User: The target is the phosphocarrier protein HPr from Desulfovibrionales. Where does this 88-residue minibinder sit on it?

Target sequence: MTFDNQTPGAESGKTESRQVVVANEHGLHARPAGKLAQKAQAFQADILIVHDEQVVDAKSILDVLTLAAGPGEVLEIRATGSDAAEAADVLEALFKNNFEE

Starting binder: MSEEELIKRGIIIFRNKYKENPNDPERAVAEFKEELVRDGVSLSERFRIAYSIHMQLKEIVEEDGDPELKGFARFLKGLVDELERELQ

A model of the two together, with the target as the first chain:
């Protein structure tokens, strides 16, 4: 049950994609950006955050900070690699938990 | 332009300069200042941008202690101080 959140029969090729919403009051500022990058660094997958036409490396604190995404904005998490599904699950949960704030 | 849009614009410029100079934070900050001037960003607006980015980097550095971010935070602080003096 725990960590069994798999995507059975997925045809996404090698990339997992999730849409997430910035729900915290002050947006993706320094503290949330730092937590996001630290969580992403735990995985081997290549992880990108996409907002409109911006694409940044989720493992780079400076890159994530430059998204400057505000409350209510929608982002896409793109994870590619052997642990991509787990990475996507963890990062999606982080957004849902308002970055433990 | 809203304060949030101003800061976001400045952050994007800053990202481009640090990516062009990943191991030279002094140059990255100098080029960041130069780009803001070329883009016609006013003195007051440059101060607000630099201050906002510096405060955010400072917060991360205080929690993480990242040596690379310390360099960027230090030189950005220098820019903030310079702009503050010019505003007076």
């Amino acid at each position: 049950m725990t960590f069994d959140n798999q995507t059975p029969g997925a045809e996404s090729g090698k990339t997992e994609s999730r849409q997430v919403v910035v729900a915290n009051e002050h947006g993706l500022h320094a503290r949330p950006a730092g937590k996001l990058a630290q969580k992403a660094q735990a995985f081997q997958a290549d992880i990108l955050i996409v907002h409109d036409e911006q694409v940044v490396d989720a493992k780079s604190i400076l890159d994530v900070l430059t998204l400057a995404a505000g409350p209510g904005e929608v982002l896409e998490i793109r994870a590619t690699g052997s642990d991509a599904a787990e990475a996507a699950d963890v990062l999606e949960a982080l957004f849902k938990n308002n970055f433990e704030e | 332009m809203s304060e949030e849009e101003l800061i976001k614009r400045g952050i994007i410029i800053f990202r481009n300069k640090y990516k062009e100079n990943p191991n030279d934070p002094e140059r990255a900050v100098a080029e960041f200042k130069e780009e803001l001037v070329r883009d016609g960003v006013s003195l007051s607006e440059r101060f607000r941008i630099a201050y906002s980015i510096h405060m955010q980097l400072k917060e991360i550095v205080e929690e993480d202690g990242d040596p690379e971010l310390k360099g960027f935070a230090r030189f950005l602080k220098g820019l903030v101080d310079e702009l503050e003096r010019e505003l007076q």

Advisor: It covers a mostly helical site. Binder helix 1 lies along target L62, D63, T66 and the loop residue A68, while helix 3 meets target A30, R31 and I61. All structures and binding outcomes here come from computation, and none has been measured. Each variant is compared with the parent sequence, meaning the best design so far.

User: What does the binder substitution E63→D do?

Advisor: E63, in helix 3, forms a salt bridge with target R31. Shortening it is predicted to be neutral, so the parent sequence stays. Aspartate still pairs with the arginine and rests against it, suggesting that either acid can serve.

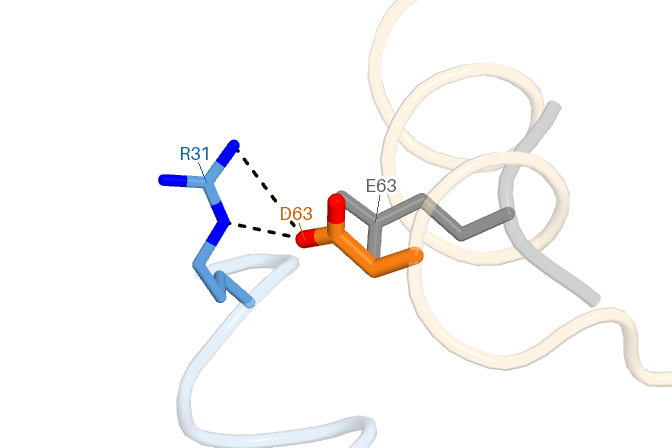
E63→D beside target R31, with the old side chain gray, the new one orange and target residues blue. The close-ups each come from a single predicted structure, whose polar contacts are dashed; the text goes by what most predictions agree on, which may be fewer bonds.

User: What about reversing a charge with E4→R?

Advisor: E4, in helix 1, has no lasting contact with the target. The variant is predicted to bind much better and becomes the parent sequence. R4 reaches target G70 and forms a salt bridge with target E73, while binder K8 gains contact with target L67. A positive charge probably suits the neighboring acid better than a negative one.

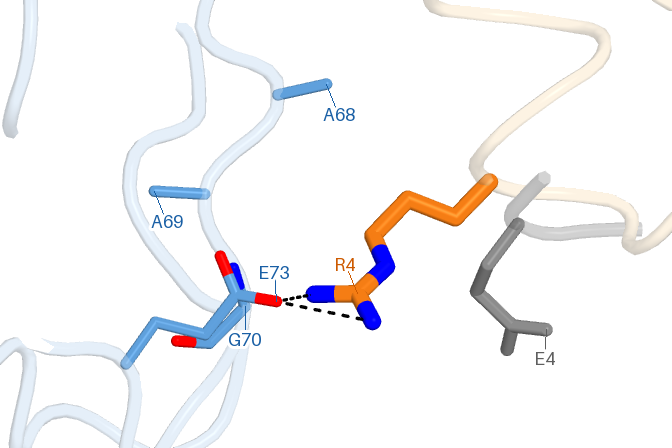
E4→R with target A68, A69, G70 and E73.

User: And D64→V?

Advisor: D64, in helix 3, also lacks a steady partner. Valine is predicted to improve binding and is carried forward. It lies against target G34 and Q38, with a backbone hydrogen bond to the latter. Binder F14 and D66 also pick up target L62 and I61, respectively. A nonpolar group plausibly covers the surface left open by glycine more easily than a charged one.

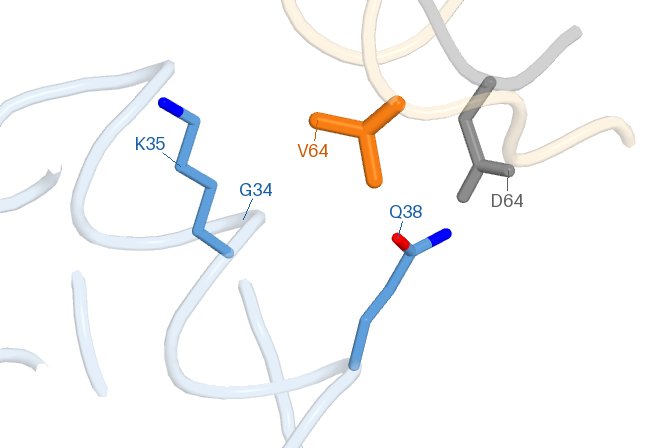
D64→V with target G34, K35 and Q38.

User: How does F14→W fare?

Advisor: F14, in helix 1, leans on target L62. Tryptophan is predicted to be strongly deleterious, so F14 stays. The new ring only grazes that leucine, and the binder shifts: its I12 and R15 leave target T66, and its Y18 leaves target L62. The larger ring may not fit the original arrangement.

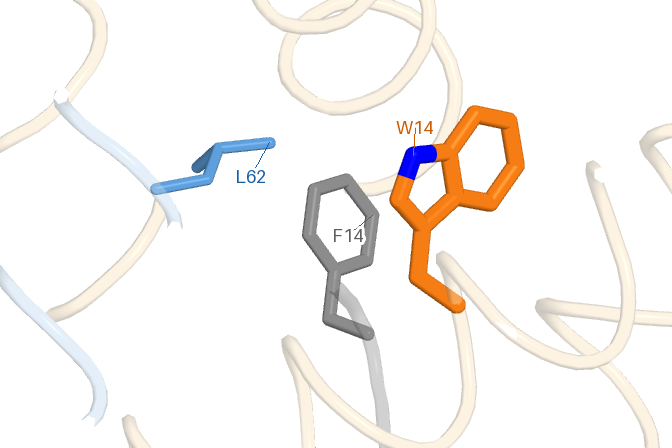
F14→W beside target L62.

User: What happens with K8→Y?

Advisor: K8, in helix 1, hydrogen-bonds to target Q54 and touches target L67 and A68. This substitution is predicted to impair binding greatly and is dropped. Tyrosine retains only the alanine contact, and binder R4 loses its salt bridge to target E73. Lysine's flexible chain and charged tip seem to matter here.

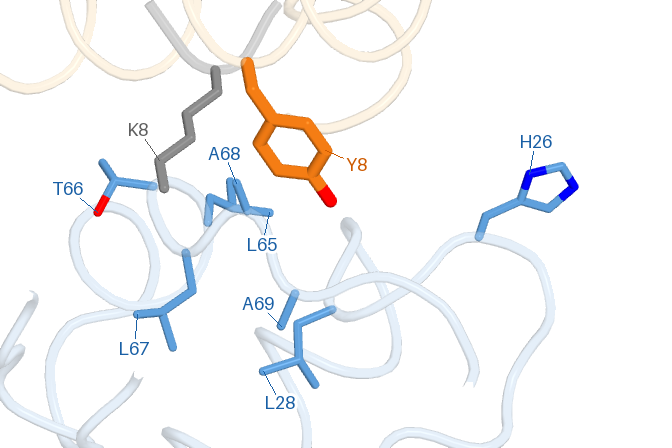
K8→Y amid target residues including T66, L67 and A68.

User: What about I11→L?

Advisor: I11, in helix 1, sits against target L65 and T66. Leucine is predicted to be beneficial and joins the parent sequence. It touches the same residues, while binder K8 gains contact with target T66. The contacts explain little, though moving the side chain's branch point may let the helix settle more snugly.

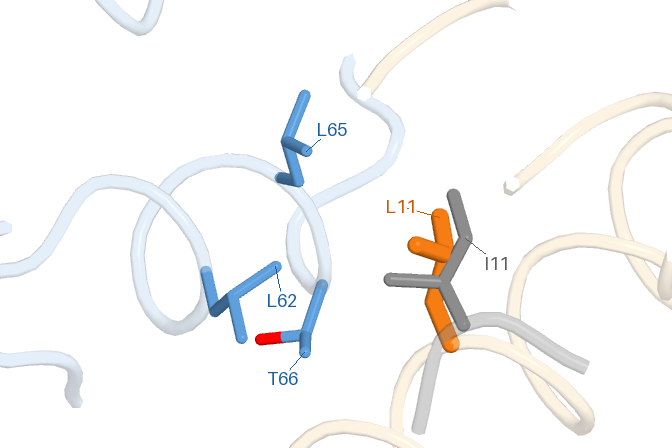
I11→L with target L62, L65 and T66.

User: Suppose L11→D and F14→W come together?

Advisor: L11 contacts target L65 and T66, and F14 contacts target L62. The variant is predicted to bind far worse and is set aside. D11 keeps only target T66, which W14 merely brushes, and binder K8 trades target Q54 for a salt bridge with target D52. A charge in a nonpolar contact is probably costly, but tryptophan was already unfavorable alone, so aspartate's share is unclear.

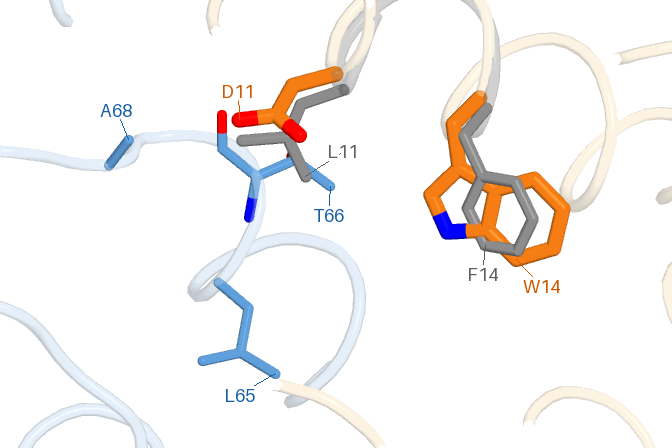
L11→D and F14→W with target L65, T66 and A68, the old binder overlaid on the new pose.

User: And K8→L?

Advisor: K8 now touches target T66 and A68 and hydrogen-bonds to target Q54. Leucine is predicted to impair binding, so lysine remains. The packing survives, but the hydrogen bond goes, as does the salt bridge from binder R4 to target E73. As with tyrosine, nonpolar contact apparently cannot replace these polar links.

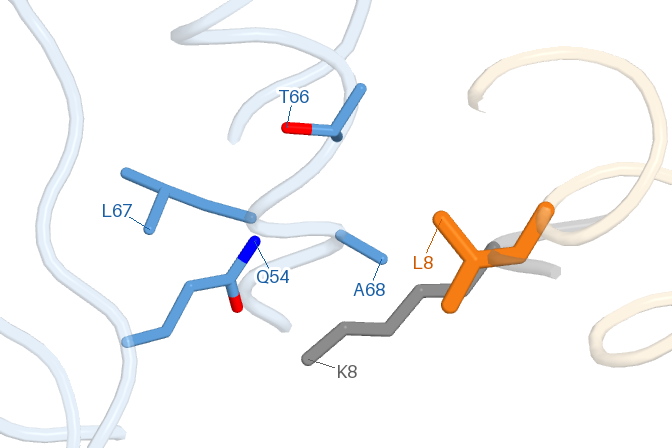
K8→L with target Q54, T66, L67 and A68.

User: What comes of pairing L11→I with K19→H?

Advisor: L11 meets target L65 and T66, while K19, further along helix 1, forms a salt bridge with target D63. The pair is predicted to be deleterious and is not kept. I11 retains the same partners, and H19 hydrogen-bonds to the aspartate instead. Undoing the earlier leucine substitution probably contributes. Losing the charge pair may too, but that effect is not isolated.

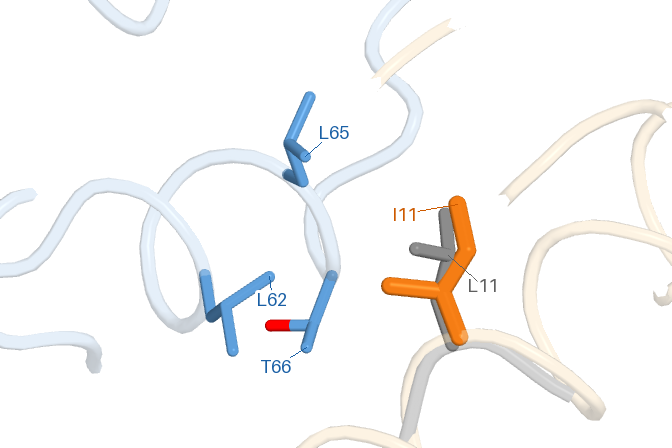
L11→I with target L62, L65 and T66.

User: How about F14→L?

Advisor: The parent sequence still has F14 against target L62. This variant is predicted to bind much worse and is discarded. L14 makes no stable target contact. Although binder F72 reaches target L62, binder R4, K8 and Q56 each lose some packing. With both larger and smaller replacements disfavored, phenylalanine's shape appears to help seat the whole binder.

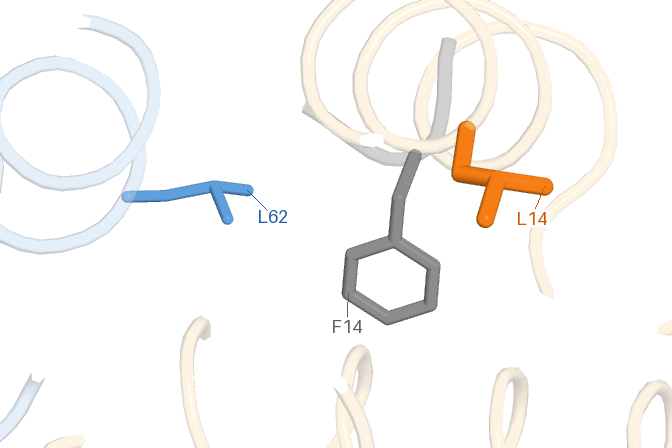
F14→L beside target L62.

User: What do R27→K and V64→L do together?

Advisor: R27, in helix 2, has no regular target partner, while V64 touches target R31, G34 and Q38. The combination is predicted to be neutral, leaving the parent sequence unchanged. K27 stays out of contact. L64 meets target G34, K35 and Q38 and keeps the backbone hydrogen bond, though binder D66 loses target I61. Position 64 seems to tolerate a somewhat longer nonpolar group.

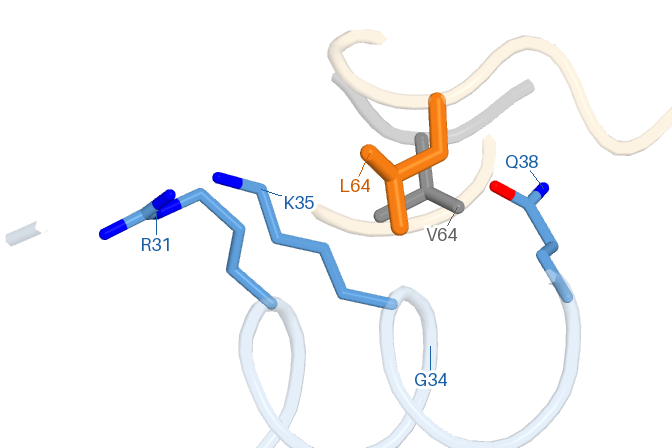
V64→L with target R31, G34, K35 and Q38.

User: And I12→R with I60→A?

Advisor: I12, in helix 1, contacts target T66, and I60, in helix 3, covers target A30 and I61. Together the substitutions are predicted to impair binding severely, so both isoleucines stay. R12 turns to target Q54, which loses its hydrogen bond with binder K8, and A60 scarcely reaches the target. Either the disturbed polar contact or a gap left by alanine could be responsible.

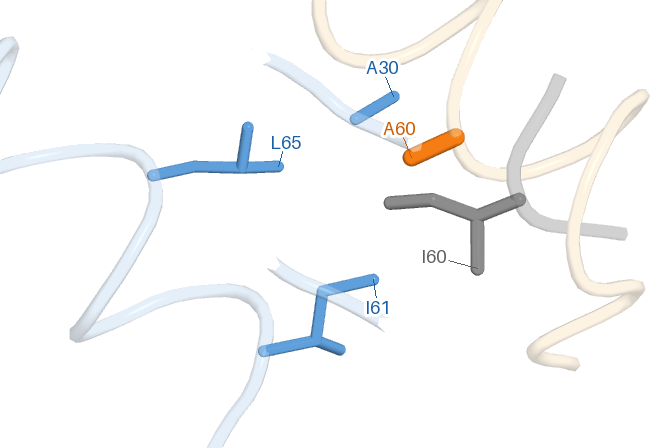
I60→A with target A30, I61 and L65.

User: What about Y18→A plus D66→F?

Advisor: Y18, in helix 1, rests on target L62, and D66, in the loop after helix 3, touches target I61. The variant is predicted to bind better and becomes the parent sequence. A18 hardly reaches its old partner, but F66 spreads over target G34, A37, Q38 and I61. Binder I60 gains target L65, although binder R4 loses its salt bridge. The ring's broad coverage plausibly outweighs the losses, but neither substitution is assessed alone.

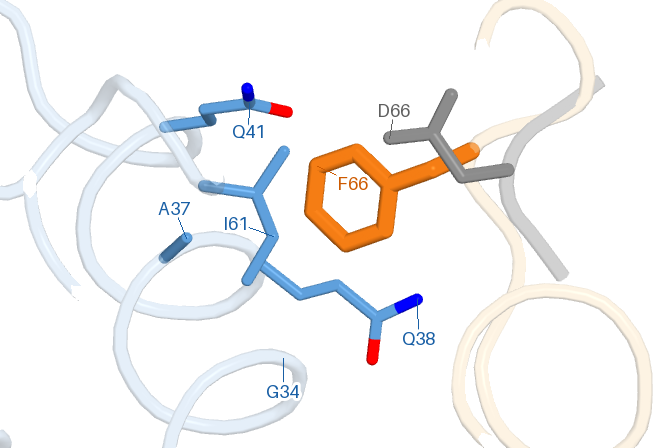
D66→F with target G34, A37, Q38, Q41 and I61.

User: How does I60→Y compare?

Advisor: I60 now nestles among target A30, I61 and L65. Tyrosine is predicted to be highly deleterious and is not adopted. It hydrogen-bonds to the backbone of target G34 but gives up target L65, and binder V64 loses its hold on target K35 and Q38. The bulky ring probably displaces its neighbor, costing more than the new bond supplies.

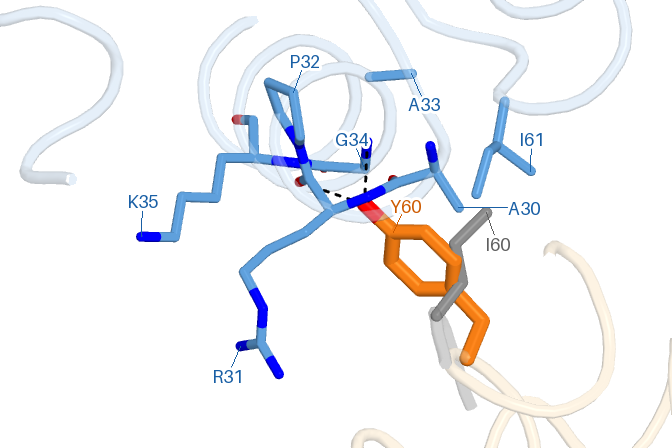
I60→Y amid target residues including A30, G34, K35 and I61.

User: What does E63→D do in the current parent sequence?

Advisor: E63 still forms its salt bridge with target R31. The substitution is predicted to leave binding about the same, and glutamate is retained. This time D63 touches the arginine without a salt bridge, suggesting that this particular bridge adds little.

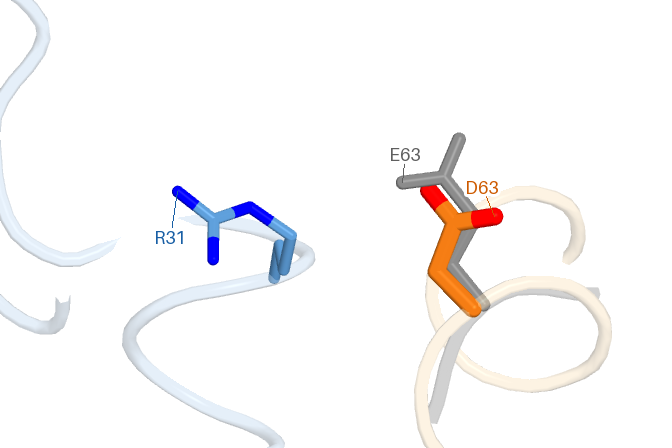
E63→D beside target R31.

User: And L69→W?

Advisor: L69, in helix 4, lies against target I61 and L62. The variant is predicted to bind worse, so leucine stays. W69 keeps only target L62, and binder Q56 loses its hydrogen bond to the backbone of target A30. Binder R4 and V64 also shed contacts, as though the extra bulk nudges the binder out of place.

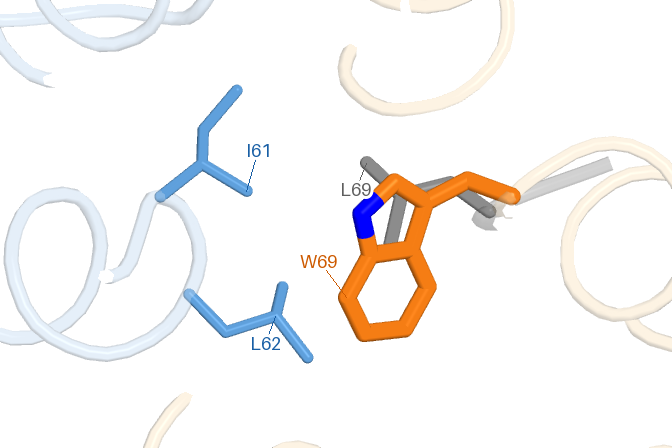
L69→W with target I61 and L62.

User: What happens with I12→V?

Advisor: I12 touches target T66. Valine is predicted to be neutral, and the parent sequence stands. V12 preserves that contact, although binder K8 loses its own with the threonine. Isoleucine's extra carbon appears dispensable.

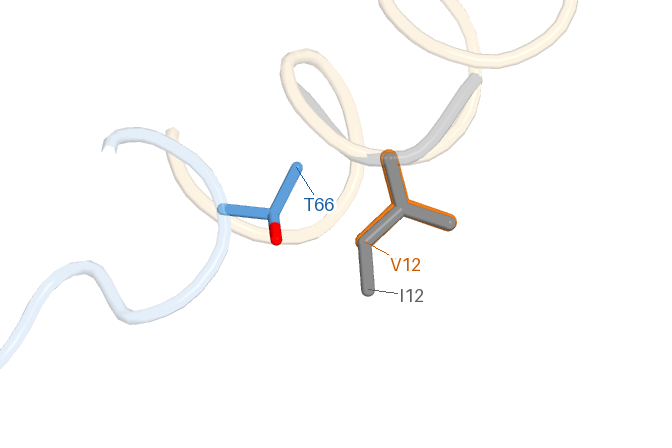
I12→V beside target T66.

User: Which design is best overall?

Advisor: The one carrying E4→R, I11→L, Y18→A, D64→V and D66→F. It is predicted to bind far better than the starting binder, with a confidently modelled interface.

Its sequence is: MSERELIKRGLIIFRNKAKENPNDPERAVAEFKEELVRDGVSLSERFRIAYSIHMQLKEIVEEVGFPELKGFARFLKGLVDELERELQ

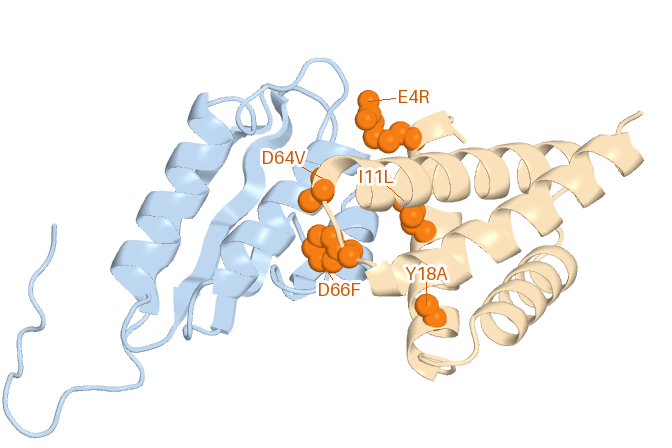
The whole final complex, with the target pale blue, the binder pale orange and side chains that differ from the start as orange spheres.

User: So what does this target want from a binder?

Advisor: The predictions favor closely fitted nonpolar side chains over target A30, I61, L62, L65 and T66. On the binder, that means leucine at 11 and 69, phenylalanine at 14 and isoleucine at 60, with isoleucine or valine at 12. They also favor extending this cover toward target G34, A37 and Q38, using valine or perhaps leucine at binder position 64 and, at least alongside alanine at 18, phenylalanine at 66.

Around that core, they favor positive side chains on helix 1: R4 by the target loop at A68 and G70, K8 hydrogen-bonding to target Q54, and probably K19, which joins binder R15 in pairing with target D63. Opposite target R31, either acid serves at binder position 63.

The changes to avoid are oversized rings at binder positions 14, 60 and 69, leucine at 14, and tyrosine or leucine in place of K8. Aspartate at 11, arginine at 12, histidine at 19 and alanine at 60 are suspect too, though each appears only in combination. A new contact is worth judging by what it displaces, since the predictions favor side chains that fit while keeping both helix 1 and helix 3 seated.